# Fitting a nanobody to a Bacillus group-specific protein

The surface that this nanobody covers on its target, a group-specific protein from Bacillus, is made of helices and adjoining loops. A helix near the start of the chain lies beside a later stretch where a helix runs into a loop, and together they display a mix of hydrophobic, polar and charged side chains.

The target sequence, which may be a single domain of the protein: MRKGYWNKSTALQVLHILLKEKYKMAEEDVLQTCDTKWVVANDLSTPLHNFWKNNPFRMLHDYNPEVYTIEKWEVIKRMRRKKRVGNKNTPIA

The starting nanobody: QLQLVESGGGLVQAGGSMRLSCAASRNIIIFLMGWHRQAPGKQRELVAKIHLERITYADSVKGRFTISRDNTKNTVYLQMNSLKVEDTAVYYCAARLPGGDPYYWGQGTQVTVSS

A model of the two together, with the target as the first chain:
Amino acid sequence: MRKGYWNKSTALQVLHILLKEKYKMAEEDVLQTCDTKWVVANDLSTPLHNFWKNNPFRMLHDYNPEVYTIEKWEVIKRMRRKKRVGNKNTPIA
Amino acid sequence: QLQLVESGGGLVQAGGSMRLSCAASRNIIIFLMGWHRQAPGKQRELVAKIHLERITYADSVKGRFTISRDNTKNTVYLQMNSLKVEDTAVYYCAARLPGGDPYYWGQGTQVTVSS
Repeated sequence: MRKGYWNKSTALQVLHILLKEKYKMAEEDVLQTCDTKWVVANDLSTPLHNFWKNNPFRMLHDYNPEVYTIEKWEVIKRMRRKKRVGNKNTPIA
Repeated sequence: QLQLVESGGGLVQAGGSMRLSCAASRNIIIFLMGWHRQAPGKQRELVAKIHLERITYADSVKGRFTISRDNTKNTVYLQMNSLKVEDTAVYYCAARLPGGDPYYWGQGTQVTVSS
């Protein structure tokens, strides 16, 4: 059942078309923009589950590991955590 | 599966030029594509690779060899200029996804550079 249409290469080919042709997305915007909601909205939820454990970064890293690096992803995660803490801060002095 | 067929090899005099082609059985745009070579009695070595916009060359061929691709023809090329006798080898086209998936190899094409 899972082996019908999707494999890693067909999913990454669709991802390439989405990034470069449909959205024409700048590389610096990809890690922040292409979250799970974006992947589902672009009909890639099944291969994301099957090959990348529902983790969009794993898919992006397989697509272009020289650009979508673990280091850049750690920065994104830290910024997201810092933003949530800032929204919950208590008044101080 | 991905199938790769090399062509364009043969005999060429030192200082000459030759272009190798690698035809793929399907779209190759997201694959890391490469040329490797193996001279008799030596280990197979990377010559050039291309993935998306990124190109890398072995030091021994920089400035003399150019890798390129035509995605509309599912074909990768190796332009070899200023050929030397030490470039004599069987040249193989190779492909893989960068995430550590298995390599696909062509059967190779012989390049012989005579002095």

Residues are numbered sequentially along each chain, without an antibody numbering scheme. At the outset, the binder's CDR1 loop lies along target S9, L12, Q13 and H16 and reaches Y63. CDR2 meets target Y63, N64 and E66, while CDR3 meets target K8, S9, L12 and P65.

Every structure and effect on binding here is a prediction model's presumably reasonable guess, and none is measured. Each variant is made from, and compared with, the best design so far, called the parent sequence.

## 1. P98Y

What happens when P98Y puts a tyrosine into the binder's CDR3?

The variant is predicted to bind worse, so the parent sequence stays. Binder P98 rests against target P65, whereas the tyrosine variant cannot be placed reliably on the target. Proline's rigidity may help the loop in this particular sequence, but there are no new contacts to confirm that.

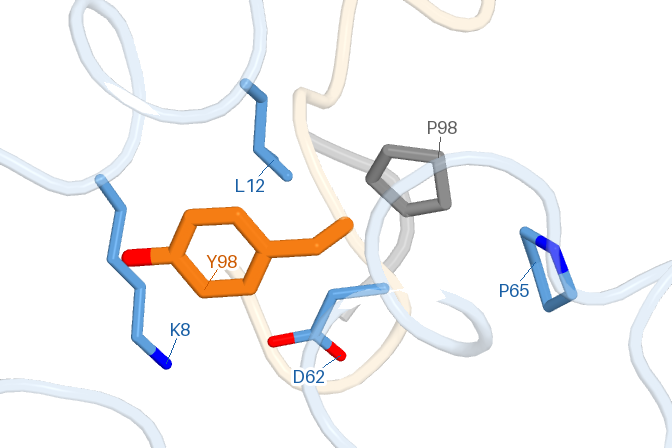
Binder replacement P98Y, with the old side chain in gray, the new one in orange, and target K8, L12, D62 and P65 in blue. Here and below, any dashes link polar atoms that lie close in one sampled model; a bond that most other predictions lack is treated as absent in the text.

## 2. L52E

How does the binder respond to L52E in CDR2?

This replacement is predicted to impair binding and is dropped. Binder L52 lies against target Y63 and N64, and with glutamate no dependable binding arrangement emerges. A charged group probably makes a poor substitute for leucine's hydrocarbon surface beside an aromatic ring.

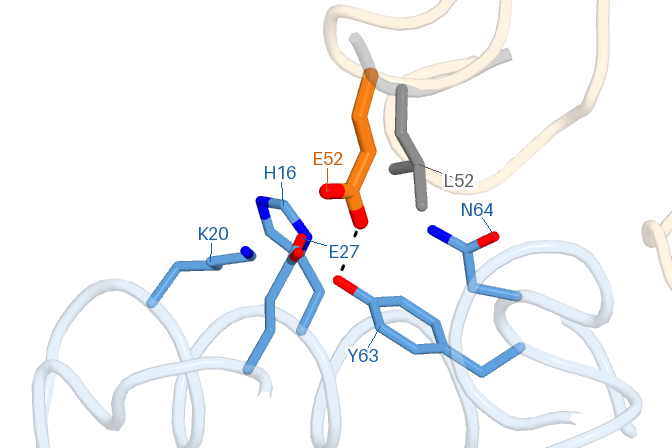
Binder L52E with target H16, K20, E27, Y63 and N64.

## 3. I29R

What does a positive charge in CDR1, introduced by I29R, do?

It is predicted to be about neutral, and the parent sequence keeps I29. Arginine preserves the isoleucine's contact with target H16 and adds a salt bridge to target E21. The cost of desolvating the charges and ordering a long side chain may cancel what the bridge offers.

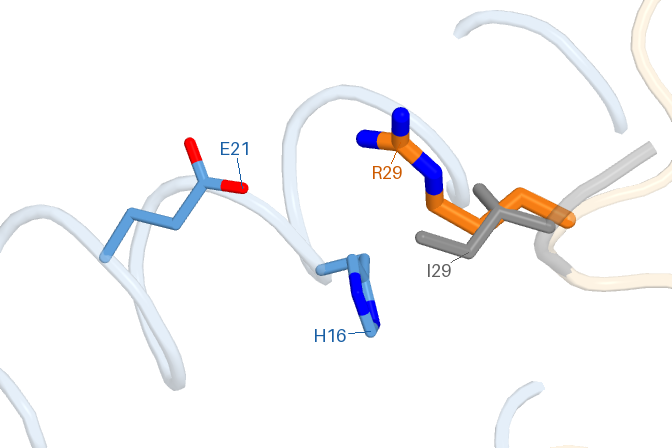
Binder I29R with target H16 and E21.

## 4. I55P and D101G

How do I55P in CDR2 and D101G in CDR3 fare together?

The pair is predicted to diminish binding, and neither is kept. Neither original residue touches the target steadily in this parent sequence, yet the variant's placement becomes uncertain. Proline restricts a backbone and glycine loosens it, so altered loop shape is a possible cause, though the two effects cannot be separated.

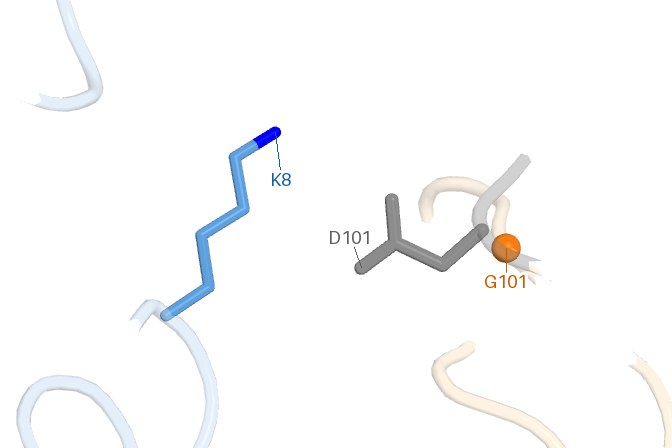
Binder D101G with target K8.

## 5. L52N

What if binder position 52 takes an uncharged polar residue, as in L52N?

The variant is predicted to bind worse, so L52 remains. The leucine's contacts with target Y63 and N64 give way to a complex too uncertain to interpret. Since asparagine and glutamate both fall short, lost hydrophobic surface is a likelier explanation than charge alone.

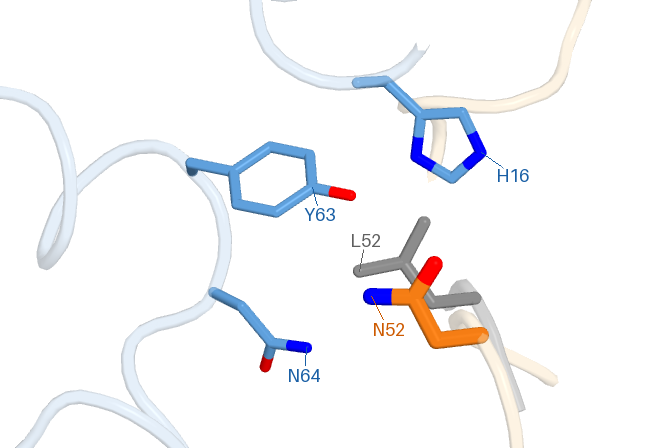
Binder L52N with target H16, Y63 and N64.

## 6. I30V

What follows from trimming a carbon off a CDR1 side chain with I30V?

The replacement is predicted to improve binding, and this variant becomes the parent sequence. Binder I30 touches target S9, L12, Q13, H16 and Y63, while V30 keeps only L12 and Y63. Valine may fit these hydrophobic partners with less crowding of the helix. A longer list of contacts need not mean a better fit.

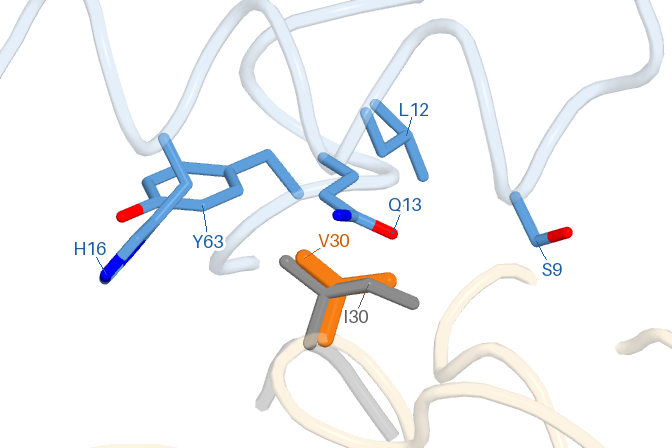
Binder I30V with target S9, L12, Q13, H16 and Y63.

## 7. G99A

What is the effect of adding a methyl group to CDR3 with G99A?

Predicted binding is essentially unchanged, and G99 stays. The glycine only grazes target D62, while alanine sits against it. A methyl group offers a carboxylate neither a hydrogen bond nor an opposite charge, which may be why the closer contact earns so little.

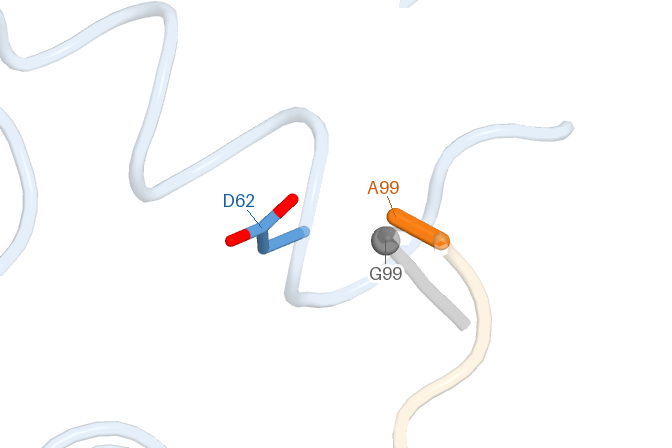
Binder G99A with target D62.

## 8. I29Q and F31W

What comes of making both I29Q and F31W in CDR1?

Together they are predicted to boost binding, and both enter the parent sequence. Binder Q29 keeps the isoleucine's contact with target H16, adds a hydrogen bond to it, and reaches target Q13. Binder W31 lies against target S9 as the phenylalanine does, and binder V30 regains contact with H16.

An amide suits histidine's polar ring, and tryptophan offers a broader face to the helix. Either could account for the gain, since neither is tested alone.

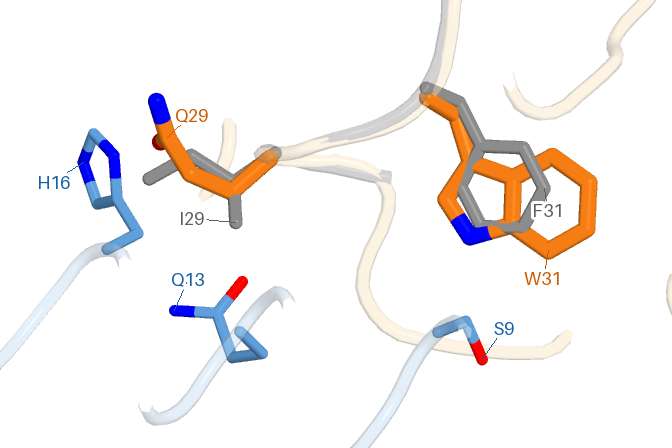
Binder I29Q and F31W with target S9, Q13 and H16.

## 9. P98Y

How does P98Y fare in the current parent sequence?

Here it is predicted to be beneficial, and Y98 is carried forward. The tyrosine retains the proline's contact with target P65 and extends to target D62. Over in CDR2, binder R54 gains a salt bridge with target E66.

The same replacement is predicted to be deleterious in variant 1, and the two backgrounds differ only at binder positions 29, 30 and 31. The revised CDR1 may seat the binder so that the ring can be used.

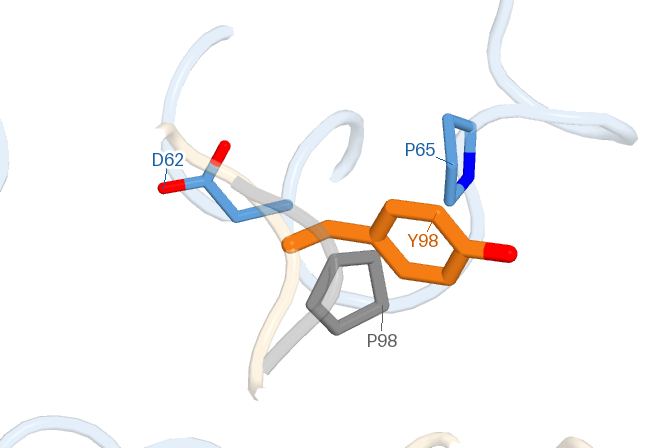
Binder P98Y with target D62 and P65.

## 10. L97Y

What happens when L97Y places a tyrosine at the neighboring CDR3 position?

The variant is predicted to bind far worse and is set aside. Binder L97 nestles against target K8 and S9, but with tyrosine the binder has no clear position on the target. The longer, rigid ring may be too bulky for the space beside this helix.

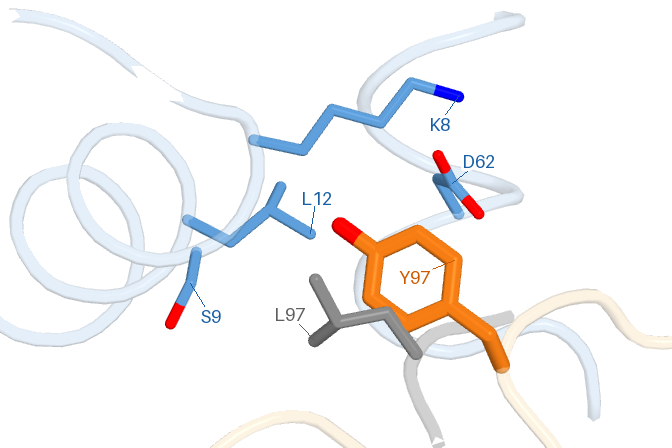
Binder L97Y with target K8, S9, L12 and D62.

## 11. R54S and G99Y

What results from combining R54S in CDR2 with G99Y in CDR3?

The combination is predicted to impair binding severely, leaving the parent sequence as it is. Binder R54 lies against target E66 and forms a salt bridge with it, while binder G99 just brushes target K8 and D62. The variant yields no trustworthy complex. Serine cannot supply the bridge, and tyrosine may crowd the space around the glycine, so either or both could be responsible.

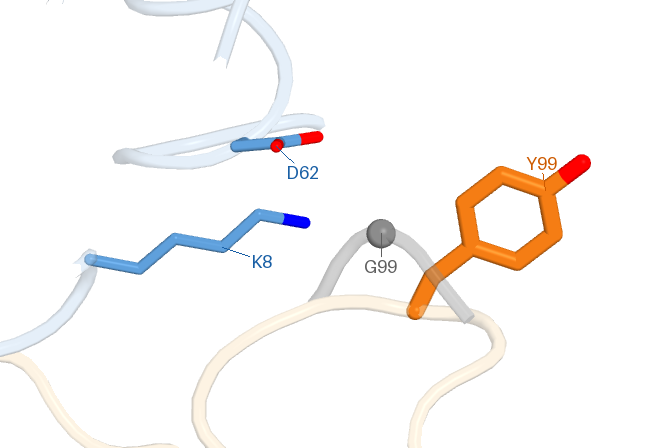
Binder G99Y with target K8 and D62.

## 12. E53R and D101W

How does the binder fare when E53R in CDR2 and D101W in CDR3 replace two acidic residues?

These replacements are predicted to be strongly deleterious, and neither is adopted. Binder E53 sits near the like charge of target E27, so reversing it looks attractive. However, binder D101 forms a salt bridge with target K8 in this parent sequence, which tryptophan cannot do. That loss may contribute, but the variant's placement is too doubtful to judge either replacement separately.

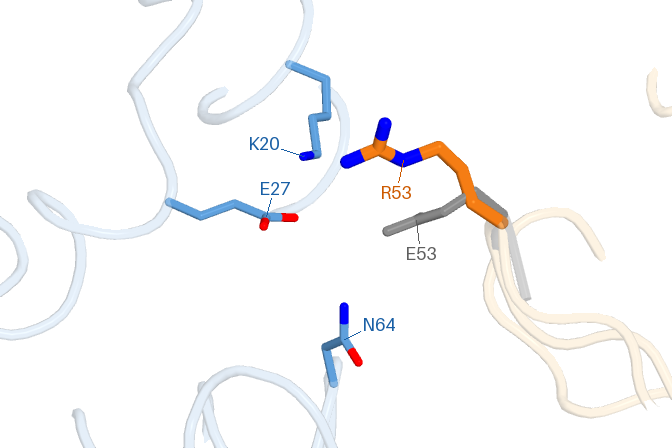
Binder E53R, with the variant laid onto the parent sequence's pose, beside target K20, E27 and N64.

## 13. N27H and L97Y

What does pairing N27H in CDR1 with L97Y in CDR3 do?

It is predicted to diminish binding greatly, and the parent sequence stands. Binder N27 touches target Q13 and binder L97 touches target K8 and S9, but the variant settles into no convincing arrangement. L97Y alone causes a large predicted loss in variant 10, so this result says little about histidine except that it does not rescue the tyrosine.

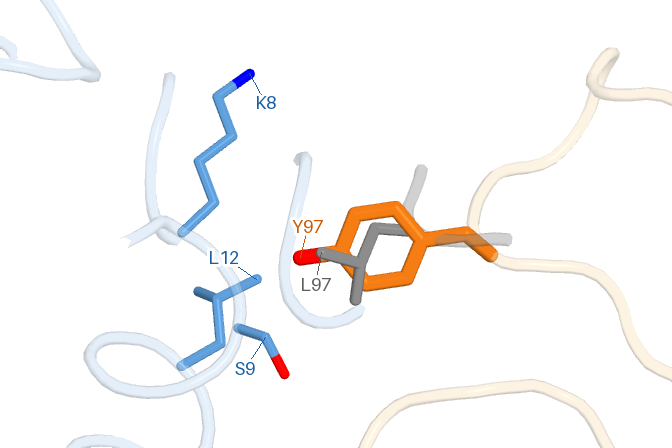
Binder L97Y with target K8, S9 and L12.

## 14. R54G and L97I

What is the outcome of R54G in CDR2 together with L97I in CDR3?

This variant is predicted to bind much worse and is not kept. Binder I97 still meets target K8 and S9, but G54 has no lasting contact with the target, so the bridge to target E66 is gone. The binder also shifts on the surface.

Losing the arginine is a plausible cause, consistent with variant 11. Still, isoleucine branches closer to the backbone than leucine and could also contribute to the shift.

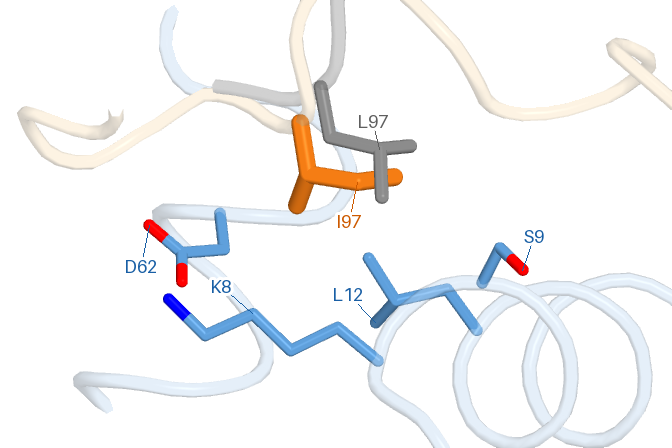
Binder L97I with target K8, S9, L12 and D62.

## 15. Y98P and D101G

What happens when CDR3 receives both Y98P and D101G?

The pair is predicted to impair binding, so Y98 and D101 stay. The restored proline touches target P65 but lacks the tyrosine's contact with target D62, and glycine gives up the salt bridge to target K8. Each removes an interaction, and their shares of the loss are unknown.

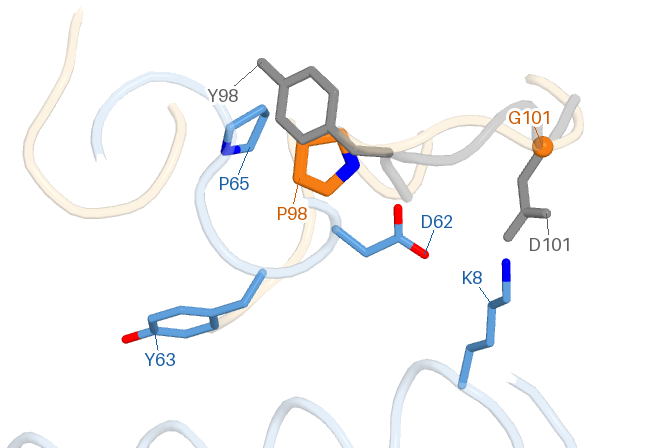
Binder Y98P and D101G with target K8, D62, Y63 and P65.

## 16. Y98L

How does exchanging an aromatic CDR3 side chain for an aliphatic one, through Y98L, affect the design?

The replacement is predicted to diminish binding sharply, and Y98 is retained. Leucine keeps the contact with target D62 but leaves target P65 for K8. Elsewhere, binder V30 gains contact with target Q13, binder W31 hydrogen-bonds to target S9, and binder L97 reaches target L12.

Against these gains, the salt bridges from binder R54 to target E66 and from binder D101 to target K8 both disappear. Tyrosine may hold the binder in a position that allows those charge pairs, and the added helix contacts apparently do not compensate.

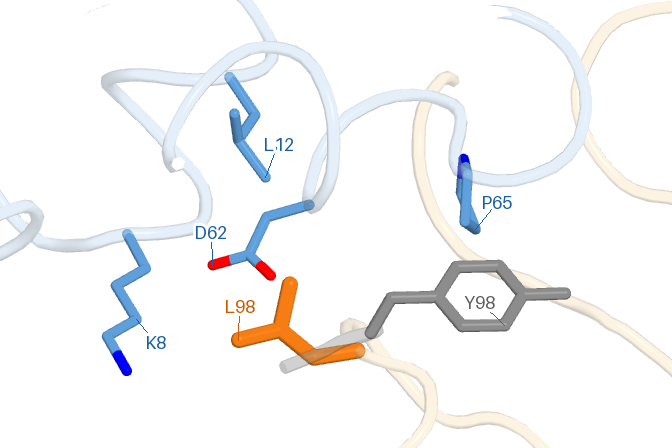
Binder Y98L with target K8, L12, D62 and P65.

## The resulting design

The best design overall is variant 9, which carries I29Q, I30V, F31W and P98Y. It is predicted to bind far better than the starting nanobody, although confidence in its modelled interface is only moderate.

Its sequence: QLQLVESGGGLVQAGGSMRLSCAASRNIQVWLMGWHRQAPGKQRELVAKIHLERITYADSVKGRFTISRDNTKNTVYLQMNSLKVEDTAVYYCAARLYGGDPYYWGQGTQVTVSS

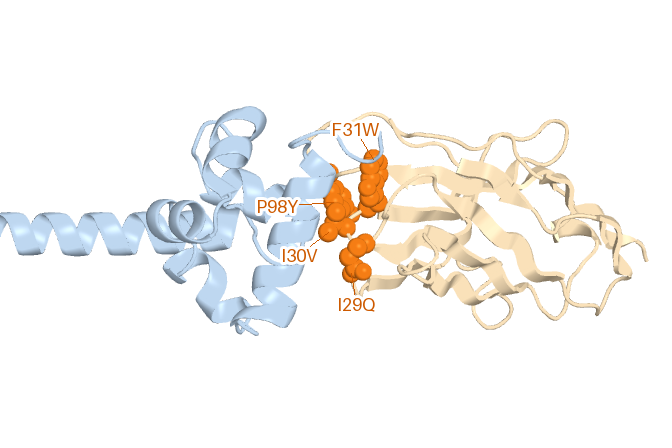
The whole final complex, with the target in pale blue, the binder in pale orange, and the side chains that differ from the start as orange spheres.

## What this target wants from a binder

The predictions favor modestly sized hydrophobic residues around target Y63. Valine at binder position 30 meets it along with target L12 and H16, and leucine at 52 meets it along with target N64. Binder H51 hydrogen-bonds to the Y63 backbone, though no variant tests its importance.

Along the target's early helix, they favor glutamine at binder position 29 and tryptophan at 31, supported only as a pair, and leucine at 97 against target K8 and S9. Once CDR1 is revised, tyrosine at binder position 98 is preferred, spanning target D62 and P65. Complementary charges complete the interface, with binder R54 facing target E66 and binder D101 facing target K8, although neither is replaced in isolation.

The predictions argue against glutamate or asparagine at binder position 52, tyrosine at 97, leucine at 98, and combinations that sacrifice either salt bridge. They also favor judging each replacement in its current background, because an added contact can bring no benefit and the same side chain can fare differently after another loop changes.